Mutating a minibinder against an Actinomycetes protein-tyrosine-phosphatase

The starting design is an 88-residue helical minibinder set against a protein-tyrosine-phosphatase from Actinomycetes. All structures and binding effects here are computed, not measured, and may be mistaken.

Target sequence: MIHVTFVCTGNICRSPMAERIFAEHVRREGLGDRVRVTSAGTHGYHVGDGADPRTDKVLEAAGYPTGHRAAQVGDDHLSADLVVPLDTGHDRILARLGVPAERRRLLRSFDPRADGDSVPDPYYGDVTDFELVRDQIEAAVPGLLDWVREN

Starting design: MYEEFERYLEALYRVLLEAAEDKRRGRATEERVERQEREIRRAYRRMDELAKRSKLLREVMHEVLEALTVEELREVLESFRRRVRRAQ

Here is the predicted structure of the unmutated complex.
Amino acid sequence: MIHVTFVCTGNICRSPMAERIFAEHVRREGLGDRVRVTSAGTHGYHVGDGADPRTDKVLEAAGYPTGHRAAQVGDDHLSADLVVPLDTGHDRILARLGVPAERRRLLRSFDPRADGDSVPDPYYGDVTDFELVRDQIEAAVPGLLDWVREN
Amino acid sequence: MYEEFERYLEALYRVLLEAAEDKRRGRATEERVERQEREIRRAYRRMDELAKRSKLLREVMHEVLEALTVEELREVLESFRRRVRRAQ
């Protein structure tokens, strides 16, 4: 089973949204018995918390499941077949934690139309910042699905 | 606001230093680790709340989150102190 994991800072905003969106598309494409999707944070100060209410709001509005519980990145996530940092800071931390470059790909690298490397942190913003994050994640889904199909 | 953020940043530095020393000296009991984790979580959460209200604190918080060693965190704390002094 292919393991794909998304990583941001606290695992309450960006990476849980990416996990839920990608997992739903994996299910819709009939790949659910081949692909395991998880997410985690580089830091553990939200471990056990639900996703940010604004994360849940934008997921629900687009018909994606909720119910995420925050986790800190551990050996399970670090050994995933693909580790997907949401921004360049997360990527740098994963490198220092020993994830080799060939298993790390920034989320936006899967979107050929992306105008930047990183999904901006919406935490200090409002719902429209979370909607932008959802849109950027959705734009990366076709490339992520292609990657899963080829690996 | 800056004073409160500085207090939590200093507390974070001190508890991470304590945890590193405990591990190195074989003093990392379950009780001590649990207390340290609670203090770390509180410090990060309080700094996050304060950073909602200030661009400077958001920038510093970003530096805090990228610090992977106690020495790197100390450098962030010292840099923050200089930046606050200049803003006053």

The binder's second helix lies along target loops bearing His43, Tyr45, Asp49, Tyr123 and Tyr124. From its third helix, Leu65 rests against target Thr9, His43 and Tyr45. Binder Glu66, Leu68 and Glu72 meet a target helix carrying Arg92, Ile93 and Arg96. Each round mutates the parent sequence, meaning the best design so far.

Round 1. Y44I+E66N gives a much poorer predicted binder. In the parent, binder Tyr44 lies against target His43 and Tyr45, and binder Glu66 forms a salt bridge with target Arg92. The variant has no reliable pose, and losing either interaction could be responsible.

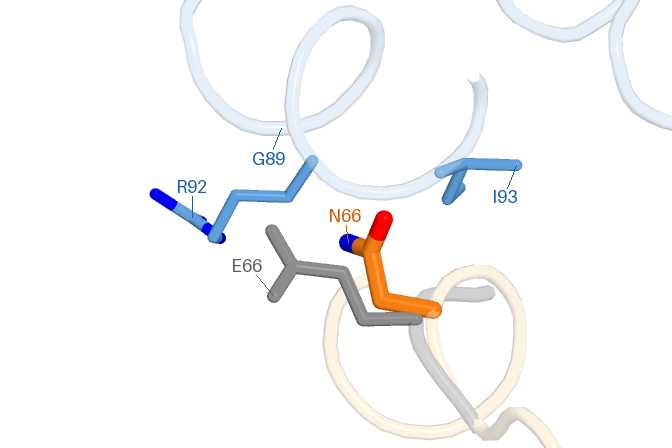
E66N overlaid on the parent's pose near target Gly89, Arg92 and Ile93, with the old side chain gray, the new one orange and target residues blue. Each close-up shows one of several predicted models, with close polar atoms joined by dashes; the discussion ignores those that don't recur across predictions.

Round 2. With M61F+E66M, computed binding goes up, and both mutations are carried forward. Binder Met61 only grazed target Tyr45, whereas Phe61 packs against it. Met66 trades the salt bridge for nonpolar contact with target Gly89 and Ile93, while binder Ala51 loosens from target Tyr124. Either mutation could supply the gain by burying more hydrophobic surface.

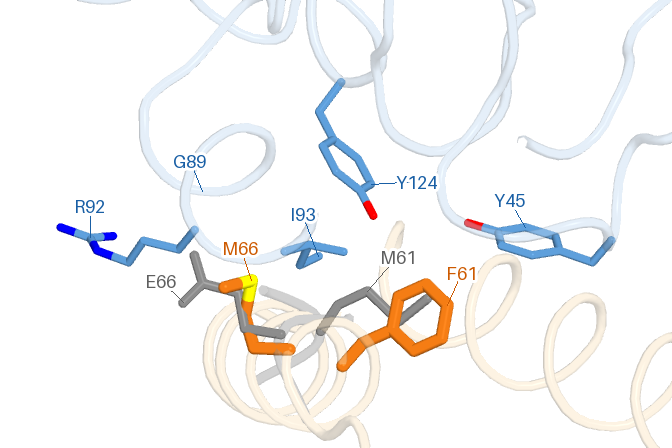
M61F+E66M with target Tyr45, Gly89, Arg92, Ile93 and Tyr124.

Round 3. D48Y lowers computed binding. Binder Asp48 touched target Tyr45; the tyrosine also reaches target His46 and hydrogen-bonds to Tyr123. However, binder Lys52 loses its hold on target Tyr123, and binder Arg41 stops packing against target Tyr45. The ring may gain its contacts at its neighbors' expense.

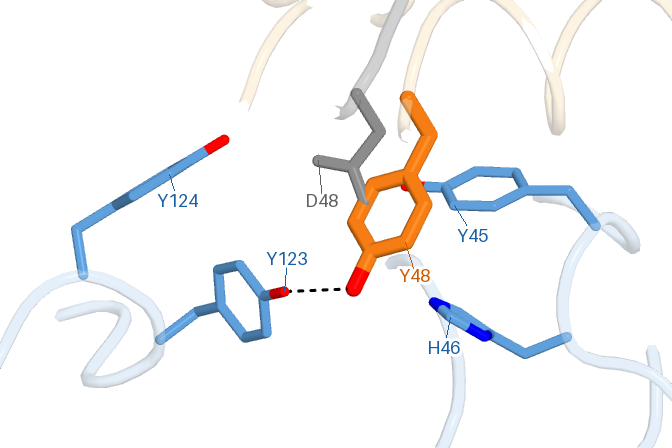
D48Y with target Tyr45, His46, Tyr123 and Tyr124.

Round 4. L65M+L68V is a poorer predicted binder. Binder Met65 keeps leucine's contact with target Thr9 and backbone hydrogen bond to His43, but packs against Tyr45 instead of His43. Binder Val68 still touches target Ile93 and Arg96. A subtler loss of fit at either position is plausible.

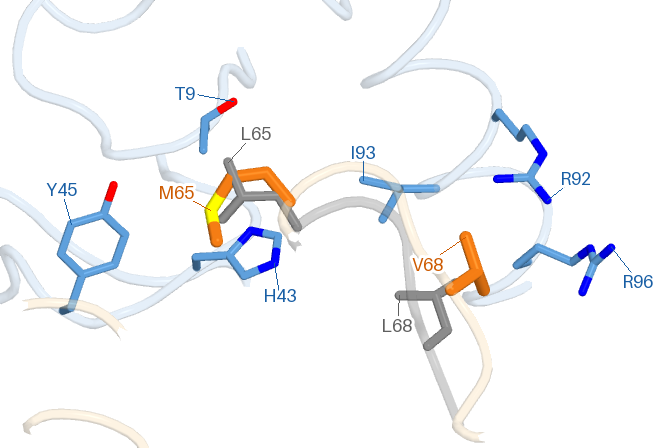
L65M+L68V with target Thr9, His43, Tyr45, Arg92, Ile93 and Arg96.

Round 5. Computed binding goes down with R45S. Binder Arg45 lay against target Tyr45, hydrogen-bonded to its backbone and formed a salt bridge with target Asp49. Serine, short and uncharged, merely brushes that tyrosine, so both reach and positive charge probably matter here.

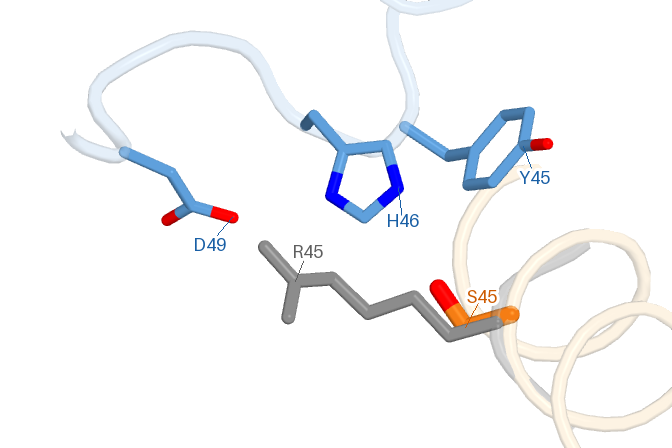
R45S with target Tyr45, His46 and Asp49.

Round 6. Y44I+K52E sends computed binding sharply down. It removes the binder ring beside target His43 and Tyr45, along with the lysine that engaged target Tyr123 and Tyr124, and no dependable pose emerges. Sharing Y44I with round 1 casts suspicion on that mutation, though it is never tested alone.

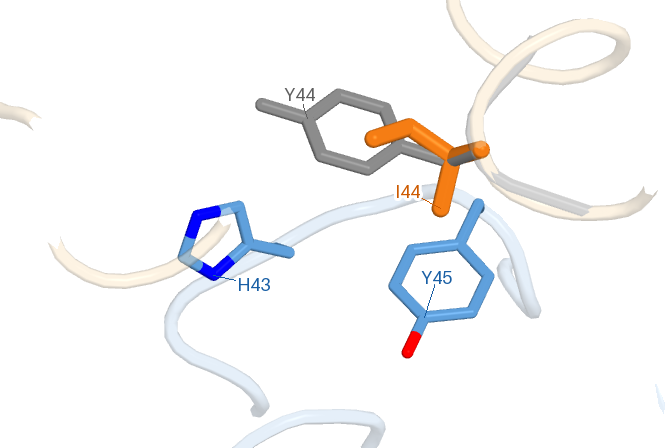
Y44I overlaid on the parent's pose, with target His43 and Tyr45.

Round 7. K52Q leaves computed binding about the same, and the parent sequence stands. Like lysine, the binder's glutamine hydrogen-bonds to target Tyr123 and lies against Tyr124. Packing on Tyr123 lapses, while binder Ala51 regains target Tyr124. Positive charge seems dispensable at position 52.

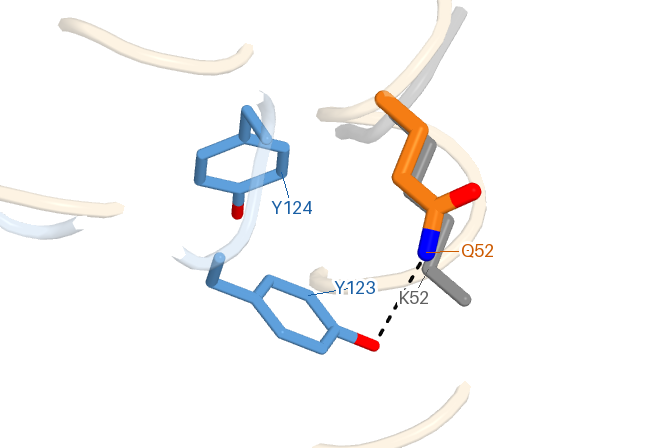
K52Q with target Tyr123 and Tyr124.

Round 8. A51M makes a far poorer predicted binder. Binder Ala51 scarcely reached target Tyr124, and methionine now packs against it. The contacts do not explain the drop, although a long side chain might be hard to accommodate here.

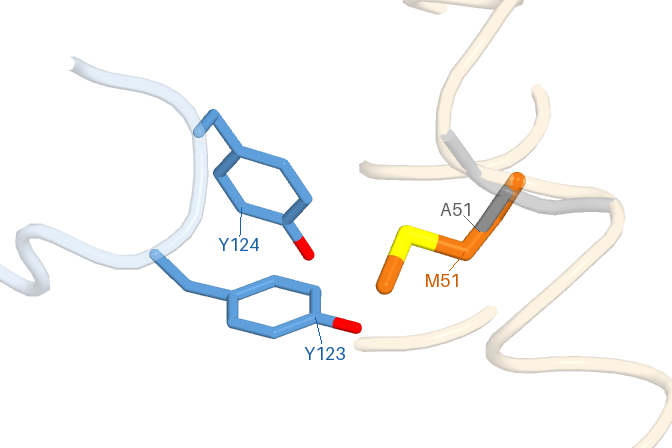
A51M with target Tyr123 and Tyr124.

Round 9. With L65F, computed binding falls steeply. Binder Leu65 nestled against target Thr9 and His43, with a backbone hydrogen bond to the latter. The variant cannot be placed with confidence, suggesting that phenylalanine is too bulky or rigid for this spot.

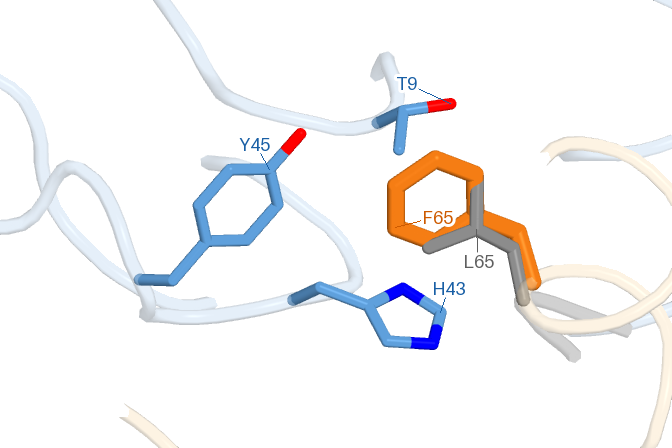
L65F overlaid on the parent's pose, with target Thr9, His43 and Tyr45.

Round 10. A51V brings no clear change in computed binding and is not kept. The binder's valine reaches target Tyr124 better than alanine did. Meanwhile, binder Lys52 loses its hydrogen bond to target Tyr123, and binder Phe61 and Leu68 slip off target Tyr45 and Ile93, respectively. These effects may cancel.

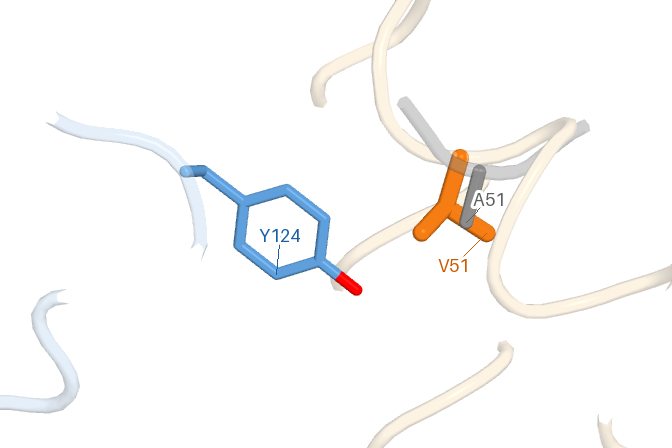
A51V with target Tyr124.

Round 11. K52Y is a better predicted binder and becomes the parent sequence. The binder's tyrosine gives up lysine's hydrogen bond to target Tyr123 but packs against both Tyr123 and Tyr124, and binder Ala51 returns to target Tyr124. A broad ring probably suits these two aromatic residues better than a flexible chain does.

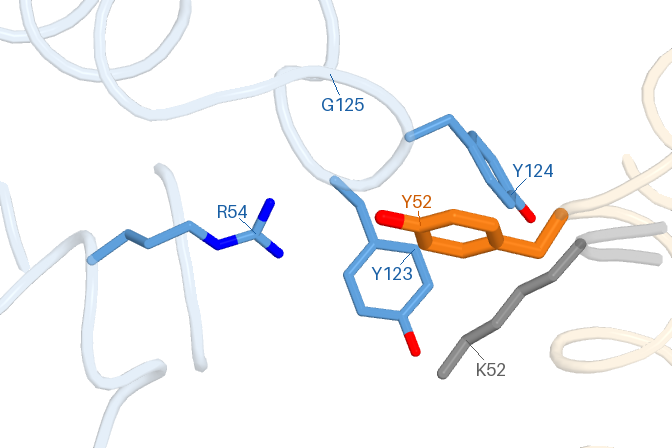
K52Y with target Arg54, Tyr123, Tyr124 and Gly125.

Round 12. Computed binding drops with L65H+T69Q. Binder His65 keeps leucine's contacts and adds packing and a hydrogen bond with target Tyr45, though binder Arg45 stops packing there. Binder Gln69, like threonine, hardly touches target Arg96. Burying a polar ring may be costly, but the two mutations are not separated.

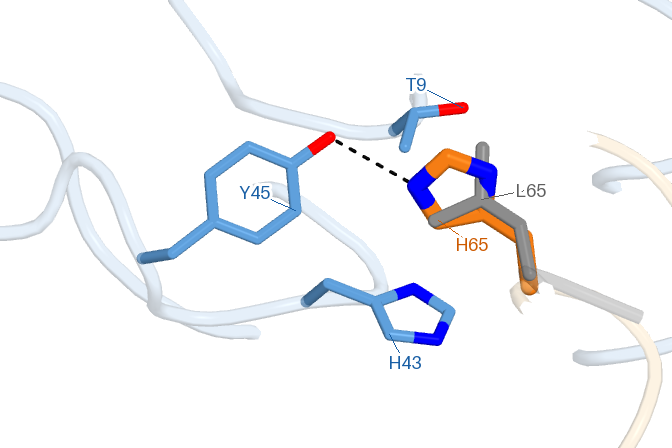
L65H with target Thr9, His43 and Tyr45.

Round 13. Y52K+M66N yields a much poorer predicted binder. Binder Lys52 recovers its hydrogen bond to target Tyr123, but Asn66 only skims target Gly89, Arg92 and Ile93, where methionine packed. Y52K alone would merely undo round 11, so the larger fall suggests that Met66 contributes too.

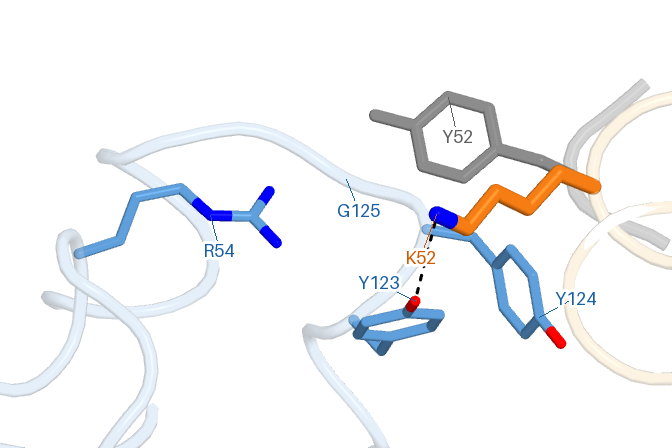
Y52K with target Arg54, Tyr123, Tyr124 and Gly125.

Round 14. Under L68I, computed binding goes down. Both side chains at this binder loop position touch target Ile93 and Arg96, so the contacts offer no explanation. Isoleucine branches closer to the backbone, as does round 4's valine, and that shape may fit less well.

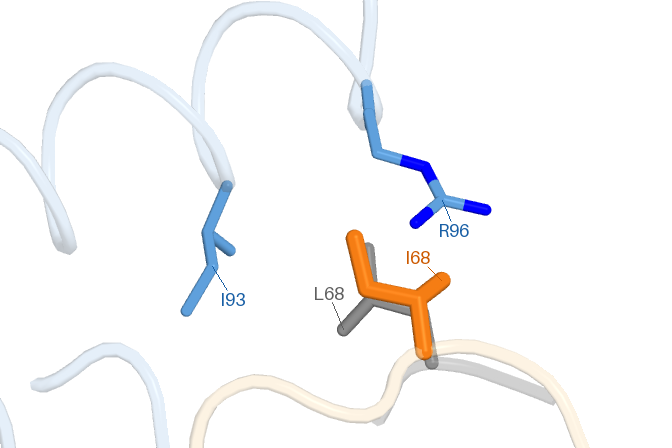
L68I with target Ile93 and Arg96.

Round 15. D48E makes a far better predicted binder and is carried forward. Binder Asp48 hydrogen-bonded to target Tyr124. Glutamate keeps a backbone hydrogen bond there, adds hydrogen bonds to target Tyr45 and His46, and packs against those two and Tyr123. Binder Arg41 also bonds to target Val47's backbone, and binder Leu65 gains target Tyr45. One extra methylene apparently lets the carboxylate bridge the loops without the bulk of round 3's tyrosine.

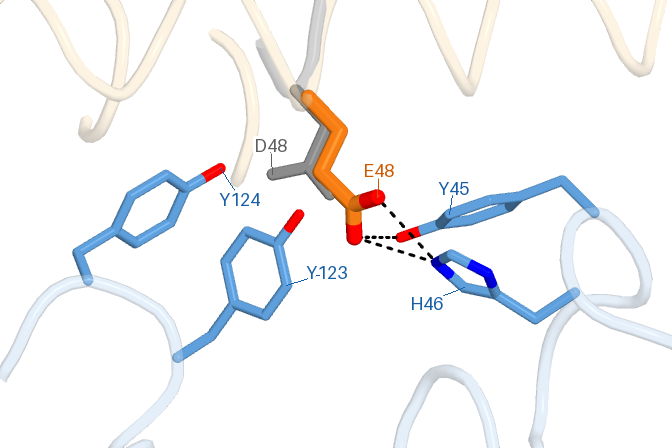
D48E with target Tyr45, His46, Tyr123 and Tyr124.

Round 16. Y44L+Y52E reduces computed binding. Binder Leu44 keeps target Tyr45 but loses His43, and binder Glu52 keeps target Tyr124 but loses Tyr123. Binder Leu65 also leaves target Tyr45. Each lost ring had spanned two target residues, so either could account for the decline.

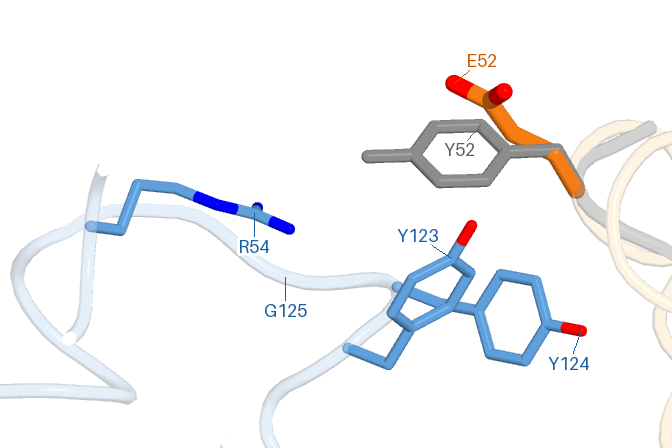
Y52E with target Arg54, Tyr123, Tyr124 and Gly125.

The best design overall comes from round 15 and carries D48E+K52Y+M61F+E66M. It is a far better predicted binder than the start, with a confidently modelled interface.

Final design: MYEEFERYLEALYRVLLEAAEDKRRGRATEERVERQEREIRRAYRRMEELAYRSKLLREVFHEVLMALTVEELREVLESFRRRVRRAQ

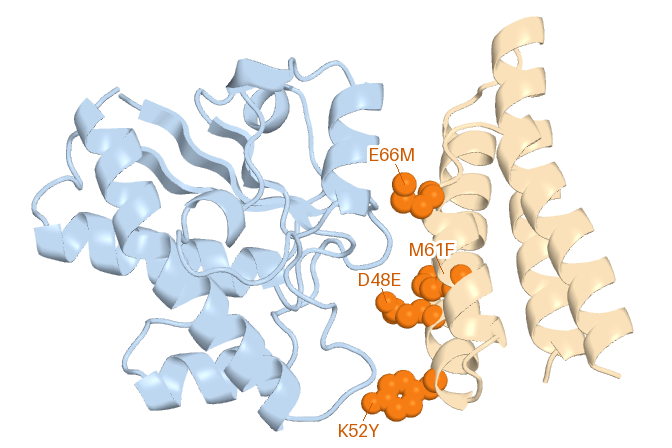
The final complex, with the target pale blue, the binder pale orange and side chains that differ from the start as orange spheres.

The predictions favor a binder that surrounds target Tyr45 and covers target Tyr123 and Tyr124. On the binder, that means glutamate at 48 to link those loops, tyrosine at 52 and probably at 44, and arginine at 45, which joins Arg41 in pairing with target Asp49. Binder Leu65 suits target Thr9 and His43, while Met66 and Leu68 provide nonpolar cover around target Ile93, beside the salt bridge from binder Glu72 to target Arg96. Binder Phe61 is retained, but its own contribution is unresolved.

The predictions disfavor serine at binder position 45, tyrosine at 48, methionine at 51, phenylalanine at 65 and isoleucine at 68. From paired mutations only, they also caution against isoleucine at 44 and asparagine at 66. Added contacts alone do not ensure better computed binding, which seems to depend on side chains of the right length and shape.